# Fitting an antibody to an Intrasporangiaceae surface antigen

A leucine on one helix of the target, a surface antigen from Intrasporangiaceae, lies where the heavy and light chains of the starting antibody Fv meet. Every structure here is model-generated, and every effect on binding is predicted from those structures rather than measured.

Target sequence: MCRGLGLGSSASAVCSAVRSLFGPLSIGGYRAGDSGDHGAGKAADIMVDNFAEGDAIAAFVMAHAGELNVKYVIWKQRIWHPGGGWKAMADRGSPTQNHYDHVHVSVN

Starting antibody: VH: EVQLVQSGAEVKKPGESLKISCKGSGYSFTRYFIGWVRQMPGKGLEWMGIIFPGSSRIRYSPSFQGQVTISADKSISTAYLQWSSLKASDTAMYYCARLEVSYSSAAAFDYWGQGTLVTVSS VL: QSVLTQPPSVSGAPGQRVTISCTGSSSINIGRIFVHWYQQLPGTAPKLLIYGNNKRPSGVPDRFSGSKSGTSASLAITGLQSEDEADYYCQSFIYSDSIFVFGGGTKLTVL

Folding the sequences together gives this model.
Amino acid sequence: MCRGLGLGSSASAVCSAVRSLFGPLSIGGYRAGDSGDHGAGKAADIMVDNFAEGDAIAAFVMAHAGELNVKYVIWKQRIWHPGGGWKAMADRGSPTQNHYDHVHVSVN
Amino acid sequence: EVQLVQSGAEVKKPGESLKISCKGSGYSFTRYFIGWVRQMPGKGLEWMGIIFPGSSRIRYSPSFQGQVTISADKSISTAYLQWSSLKASDTAMYYCARLEVSYSSAAAFDYWGQGTLVTVSS
Amino acid sequence: QSVLTQPPSVSGAPGQRVTISCTGSSSINIGRIFVHWYQQLPGTAPKLLIYGNNKRPSGVPDRFSGSKSGTSASLAITGLQSEDEADYYCQSFIYSDSIFVFGGGTKLTVL
């Protein structure tokens, strides 16, 4: 269900796990020319309909972070790494840049 | 305290429709999935499907896809399970249960309704 | 067909230890999924007993424990008491099929 998105194997596993529980969601994350995780196919951007959905998706990914090879999650202007808590991030100037309309998942 | 309170027992005839309910209280209804589980007389637990009331996303077990409809009304914190045409083989206990996805390392059904007994007989 | 297999019944005397196994089919890697356990007392709704393989919710006595080894998960009950007589179910979420799967259930009889 996640083929053709430009994601590597671990990020595709995140996509598949999230869609298996939450159904068909808009998921992207590959960005040609990007030097970071998006350019390497190691990041998934999971678009959400509302904050309740995003909170549930982030919690699910965090609960399964070991199986999904998760490096970090960004949601609602906060970042989470396995083994830690949520940490606030600087305001980047828009709801999209601050991750209020999607859950970002980077994998190792 | 988290509670899931289900509608009362039903006695129906084959071919009749039915909608049973599960009202959640003591928690934010739109932030958790509600699942439906069937237990036929003397048998085990069978997952039927889940709904996320916050976005109305629904997943059905393959065994129940097309057999029932799951829905929710978030304005009254209530999930529903319904049949358009009951069969005698639908005679069972039906449970709703809340799915907790935020527990570290787990997605489990942490609170259960008391069950709704549905009896379908001619 | 159930992808999680439990023995149909187990028994033990008061004060003894019993274990209930939950084994995944060949397509299910128990070592890579979380297993939860539920207790269903006669005439009542199921109750979450163990989650995340080995964690107890508040109010569940420490004589109930969960573990995994290889292809199998186990629920152990020590200091067996007459009120432990119930049906016990394991459960997991299987990503590939988008399903929650319960084991077939185990009836525990206290002798």

Antibody residues carry H: for heavy or L: for light and are numbered sequentially along each chain. Target residues, such as that leucine, Leu21, have no prefix. Each step makes swaps in the working design, the best so far, and is compared with it.

## Step 1

Is the variant with H:Arg59→Asn and H:Ser105→Ile predicted to bind worse than the starting design?

Result: Yes, far worse. In CDR-H2, H:Arg59 hydrogen-bonds to the Ser20 backbone and lies against Leu21 and Gly23, while H:Ser105 in CDR-H3 only grazes Ala63. The variant cannot be placed reliably. Asparagine may be too short to replace arginine, but either swap could be responsible.

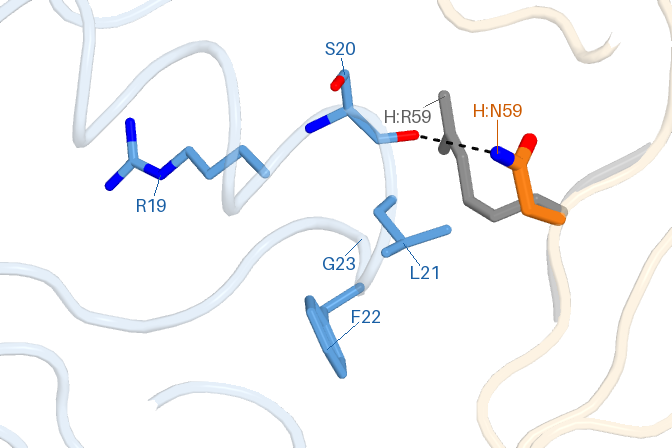
H:Arg59→Asn near Ser20, Leu21 and Gly23, with the old side chain gray, the new one orange and target residues blue. Each close-up shows one of several predicted models, with close polar atoms joined by dashes; only those that persist from model to model count as bonds in the text.

## Step 2

True or false: with H:Phe33→Leu and H:Arg57→Pro, predicted binding falls?

Result: True, it falls sharply, and no dependable binding arrangement emerges. Beforehand, H:Phe33 in CDR-H1 covers Leu21 and Phe22. H:Arg57 in CDR-H2 touches Phe22 and Leu25, hydrogen-bonds to the Pro24 backbone and forms salt bridges with Asp49 and Glu53. Proline cannot supply that charge and may also distort the loop.

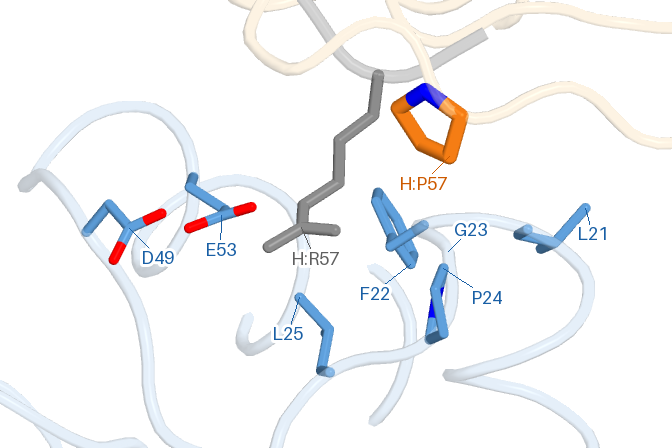
H:Arg57→Pro beside Phe22, Pro24, Leu25, Asp49 and Glu53.

## Step 3

Do L:Arg32→Ser and L:Tyr95→Phe loosen the antibody's modelled hold?

Result: No, the predicted hold becomes firmer, and both swaps are kept. L:32 in CDR-L1 skims Glu67 either way. In CDR-L3, L:Phe95 gives up tyrosine's hydrogen bond to His64 but still nestles against Ala17, Phe60 and His64. This largely nonpolar patch may prefer a ring without a hydroxyl, though neither swap is tested alone.

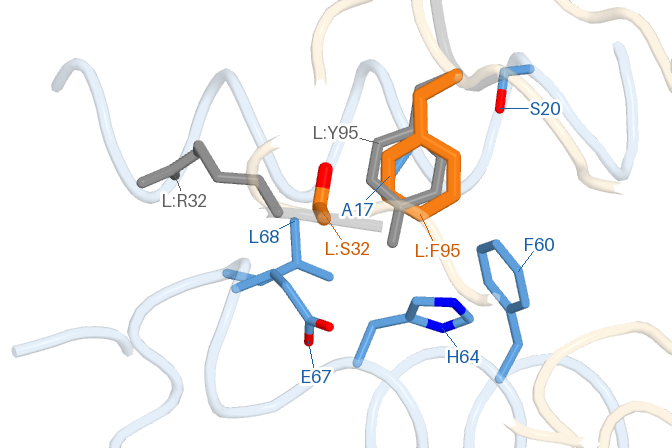
L:Tyr95→Phe and L:Arg32→Ser with Ala17, Phe60, His64 and Glu67.

## Step 4

How do H:Val101→Ile and H:Tyr103→Glu affect affinity?

Result: Computed affinity is about the same, so neither is adopted. In CDR-H3, isoleucine keeps valine's contact with Phe60 and trades Ala56 for Ala59. Glutamate keeps tyrosine's contact with Met62 but loses Trp80, suggesting that reaching Trp80 is dispensable.

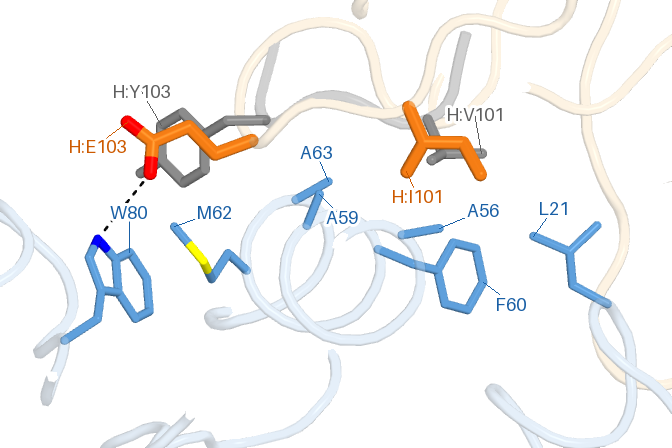
H:Val101→Ile and H:Tyr103→Glu among Ala56, Ala59, Phe60, Met62 and Trp80.

## Step 5

Is H:Tyr103→Pro affinity-enhancing, affinity-reducing or neutral?

Result: It is predicted to enhance affinity and joins the working design. Proline leaves Trp80, retains Met62 and adds Ala59, while its backbone hydrogen-bonds to that of Ala63. Elsewhere, H:Arg31 meets Ala52, H:Ala106 meets His64 and L:Phe34 meets Ala63. Proline's rigid ring may settle CDR-H3 against this helix.

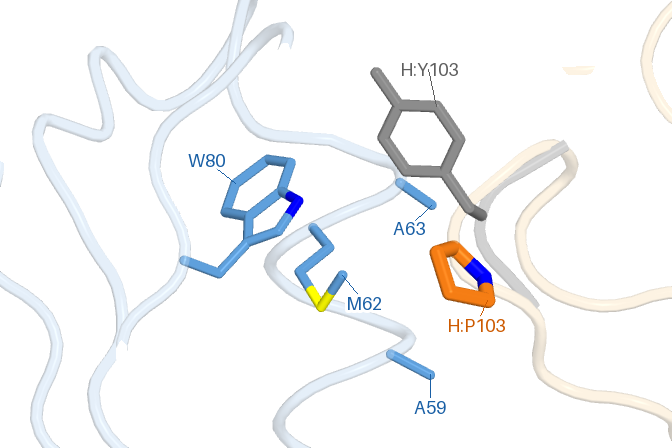
H:Tyr103→Pro near Ala59, Met62, Ala63 and Trp80.

## Step 6

Is the variant with H:Arg31→Ser and L:Ile99→Pro expected to bind worse?

Result: No, better, and both swaps carry forward. In CDR-H1, serine surrenders arginine's salt bridge to Asp55 and only brushes Ala52. In CDR-L3, proline grazes Ser20, where isoleucine has no stable contact. L:Phe34 also leaves His64, and L:Ser98 leaves Ser20. These contacts do not explain the gain.

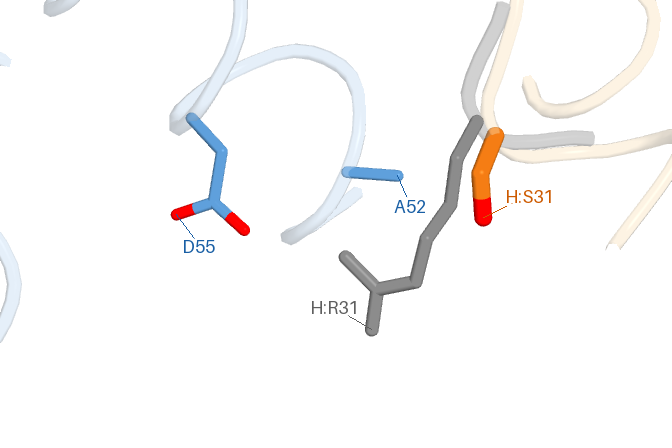
H:Arg31→Ser beside Ala52 and Asp55.

## Step 7

True or false: with H:Phe33→Trp, predicted binding falls below that of the working design?

Result: True, so phenylalanine stays. Tryptophan still covers Leu21 and Phe22, but other contacts shift: H:Phe52 moves from Glu53 to Ala56, H:Val101 loses Ala56 and H:Pro103 loses Ala59. The larger ring may nudge CDR-H3 away from its helix.

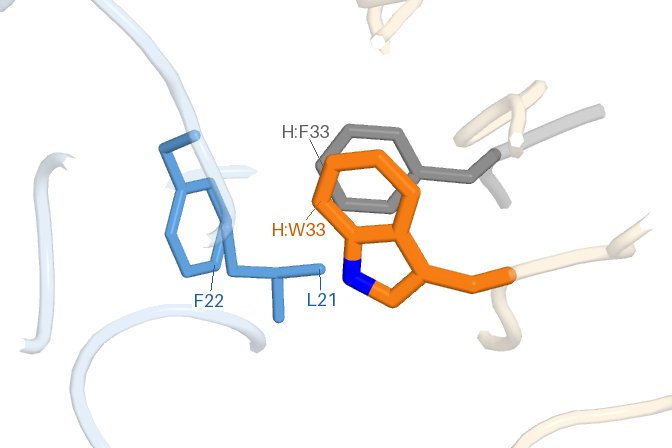
H:Phe33→Trp with Leu21 and Phe22.

## Step 8

Do H:Ile50→Leu and H:Leu99→Tyr reduce the hold on the target?

Result: Yes, the modelled hold is reduced. H:50 in CDR-H2 hardly reaches Leu21 with either side chain. In CDR-H3, tyrosine turns a glancing touch on Leu21 into close contact, but packing against Ala56 by H:Val101, His64 by H:Ala106 and Ala63 by L:Phe34 disappears. Extra bulk here may disturb the surrounding fit.

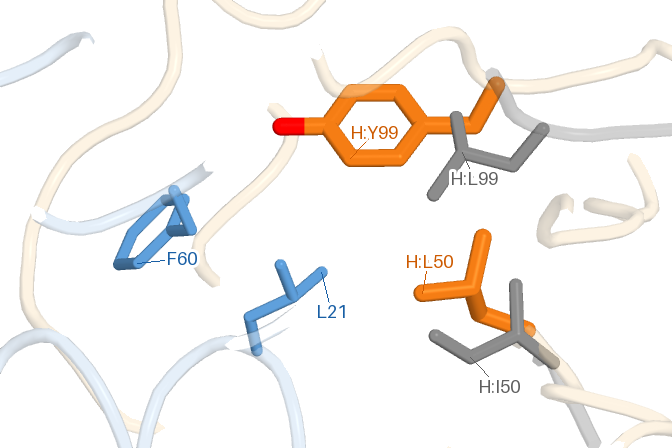
H:Leu99→Tyr and H:Ile50→Leu near Leu21 and Phe60.

## Step 9

What does H:Ser104→Glu do to affinity?

Result: No discernible effect is predicted, and serine stays. Neither residue makes lasting contact with the target from this CDR-H3 position, which probably explains why the charge is tolerated.

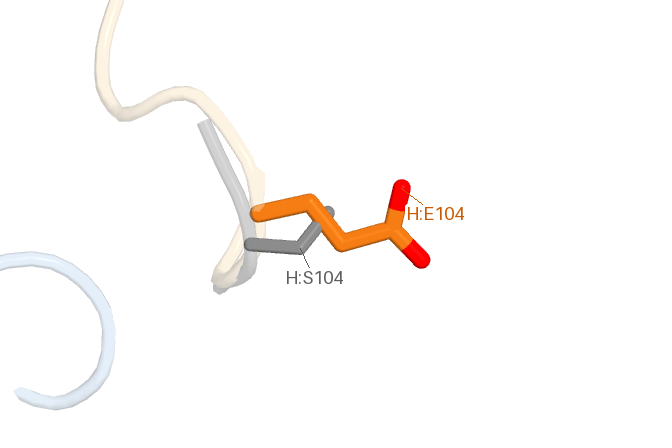
H:Ser104→Glu, with no target residue close enough to draw.

## Step 10

Are H:Ser55→Ala and H:Val101→Ile together affinity-enhancing, affinity-reducing or neutral?

Result: Affinity-reducing, by prediction. In CDR-H2, alanine touches Glu53 but cannot make serine's hydrogen bond to it. Isoleucine keeps Ala56 while losing Ala59 and Phe60. Its tolerance in step 4 points toward the missing hydroxyl, but the loop has since changed, so both swaps may contribute.

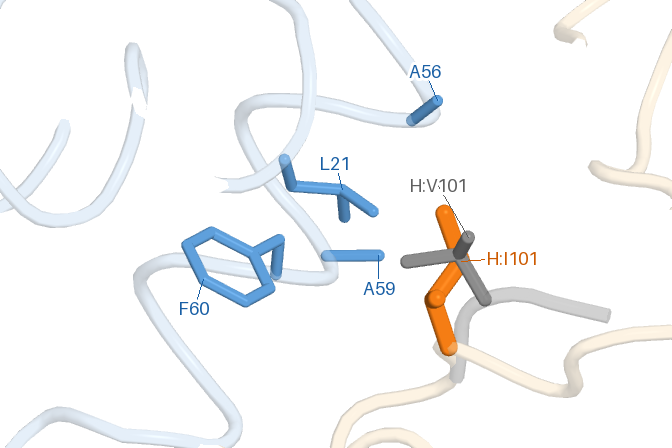
H:Val101→Ile beside Ala56, Ala59 and Phe60.

## Step 11

Is the variant with H:Phe52→Tyr and H:Pro103→Glu a weaker binder?

Result: Yes, it is computed to be weaker. In CDR-H2, phenylalanine rests on Ala52 and Glu53; tyrosine hydrogen-bonds to the Ala52 backbone and rests on Glu53 and Ala56. Glutamate exchanges proline's Ala59 and Met62 contacts for Ala63, and L:Phe95 loses Phe60. Removing proline plausibly outweighs any benefit from the new bond.

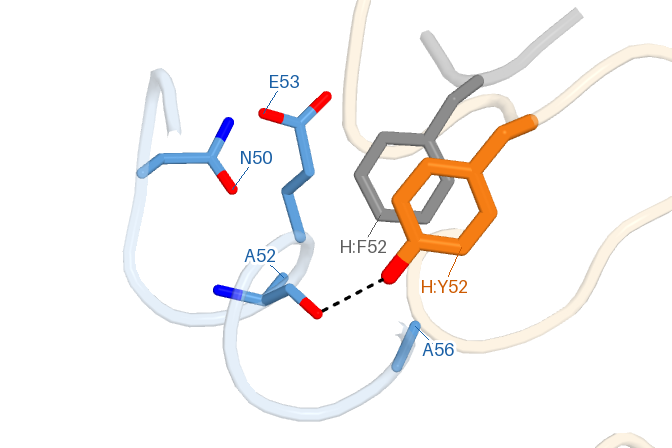
H:Phe52→Tyr among Asn50, Ala52, Glu53 and Ala56.

## Step 12

True or false: with H:Arg57→Tyr and H:Arg59→Phe, the antibody is expected to bind less well?

Result: True, by a wide margin. H:Tyr57 retains Leu25 but loses Phe22 and the Glu53 salt bridge. H:Phe59 leans on Ser20 without arginine's hydrogen bond or its contacts with Phe22 and Gly23. The H:Ser55 bond to Glu53 also goes. Rings seem poor substitutes for arginines facing an acidic side chain and exposed backbone.

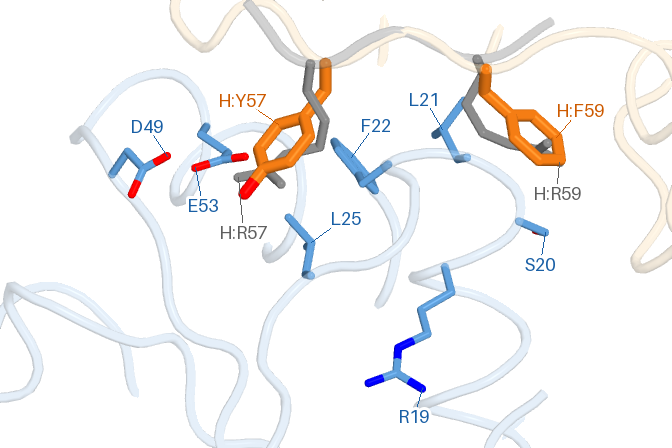
H:Arg57→Tyr and H:Arg59→Phe near Ser20, Phe22, Leu25 and Glu53.

## Step 13

Do H:Ser102→Tyr and L:Phe93→Leu weaken the antibody's grip?

Result: Yes, the predicted grip weakens. In CDR-L3, leucine keeps Leu21 and Phe60 but loses Ser20. In CDR-H3, serine only skims Ala59 and Ala63, whereas tyrosine presses on Ala56 and Ala59. It may crowd its neighbours, since H:Val101 loses Ala59 and H:Pro103 loses both Ala59 and Met62.

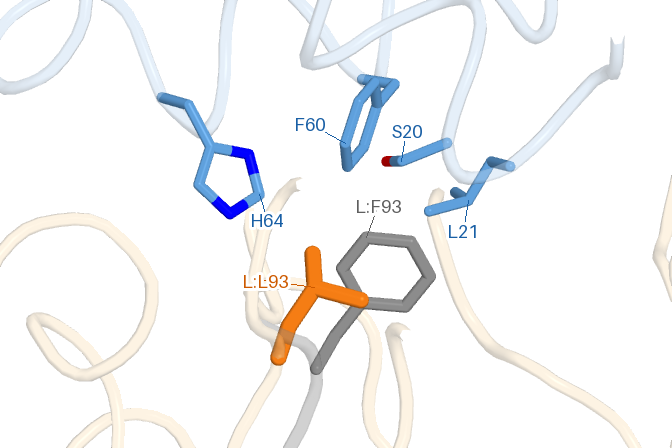
L:Phe93→Leu with Ser20, Leu21, Phe60 and His64.

## Step 14

How does affinity respond to H:Phe33→Ala and H:Pro103→Trp?

Result: Computed affinity decreases. Alanine loses touch with Leu21 and Phe22, and H:Phe52 shifts onto them from Ala52 and Glu53, apparently filling the vacancy. Tryptophan preserves the Ala59 and Met62 contacts, though it lacks proline's backbone restraint.

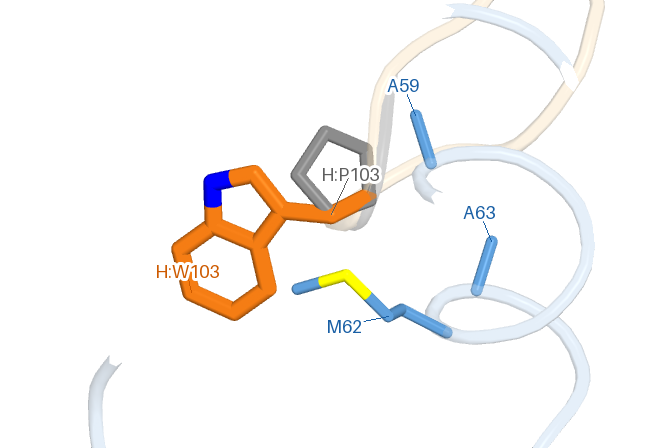
H:Pro103→Trp beside Ala59, Met62 and Ala63.

## Step 15

Is the pairing of H:Phe33→Leu and L:Phe95→Asn affinity-enhancing, affinity-reducing or neutral?

Result: It is modelled as affinity-reducing. Leucine only grazes Leu21 and Phe22. Asparagine keeps Ala17 but forfeits the ring's contacts with Phe60, His64, Glu67 and Leu68. Both smaller residues probably leave nonpolar surface poorly covered.

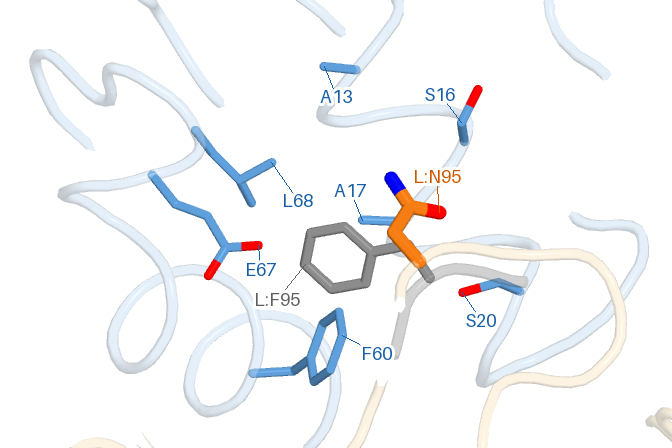
L:Phe95→Asn near Ala17, Phe60, Glu67 and Leu68.

## Step 16

Is the H:Phe52→Ser variant predicted to bind worse than the working design?

Result: Yes, worse. Serine makes no lasting contact where the ring covers Ala52 and Glu53. The hydrogen bonds from the H:Gly54 backbone to Asn50 and from H:Ser55 to Glu53 vanish too, and H:Val101 leaves Ala56. The ring likely helps position its loop.

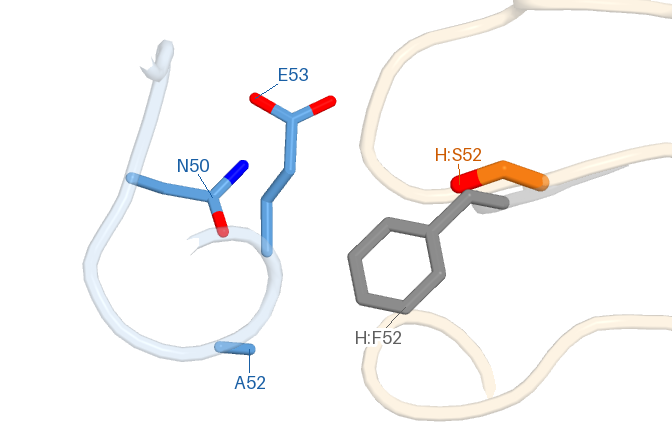
H:Phe52→Ser with Asn50, Ala52 and Glu53.

## What does this target want from a binder?

The best design emerges at step 6 and is predicted to bind far better than the start. It carries H:Arg31→Ser, H:Tyr103→Pro, L:Arg32→Ser, L:Tyr95→Phe and L:Ile99→Pro.

Final antibody: VH: EVQLVQSGAEVKKPGESLKISCKGSGYSFTSYFIGWVRQMPGKGLEWMGIIFPGSSRIRYSPSFQGQVTISADKSISTAYLQWSSLKASDTAMYYCARLEVSPSSAAAFDYWGQGTLVTVSS VL: QSVLTQPPSVSGAPGQRVTISCTGSSSINIGSIFVHWYQQLPGTAPKLLIYGNNKRPSGVPDRFSGSKSGTSASLAITGLQSEDEADYYCQSFIFSDSPFVFGGGTKLTVL

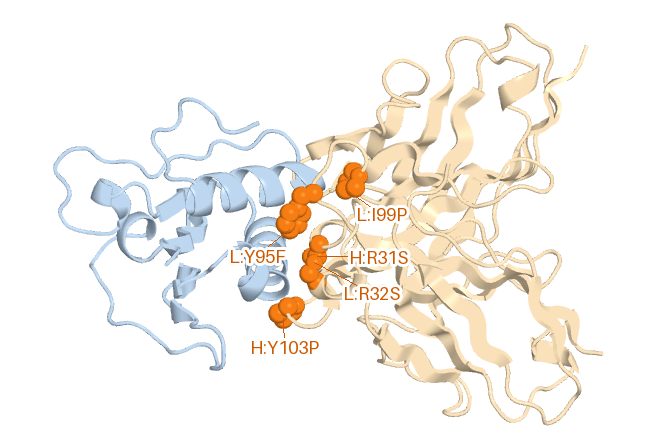
The final complex, with the target pale blue, the antibody pale orange and side chains that differ from the start as orange spheres.

The predictions favor closely fitted nonpolar cover around Leu21, Phe22 and Phe60, supplied by phenylalanines at H:33, L:93 and L:95, alongside the untested L:Phe100. Along the helix from Ala52 to Met62, they favor phenylalanine at H:52, valine at H:101 and proline at H:103.

At the polar edge, they favor arginine at H:57 and serine at H:55 for Glu53, and arginine at H:59 for the Ser20 backbone. Many of these preferences come from paired swaps; those at H:33, H:52 and H:103 also have support from single ones.

The predictions argue against replacing those arginines, enlarging or shrinking H:Phe33, removing the rings at H:52, L:93 or L:95, and adding bulk at H:99 or H:102. They favor preserving the overall fit over gaining one contact at the expense of its neighbours.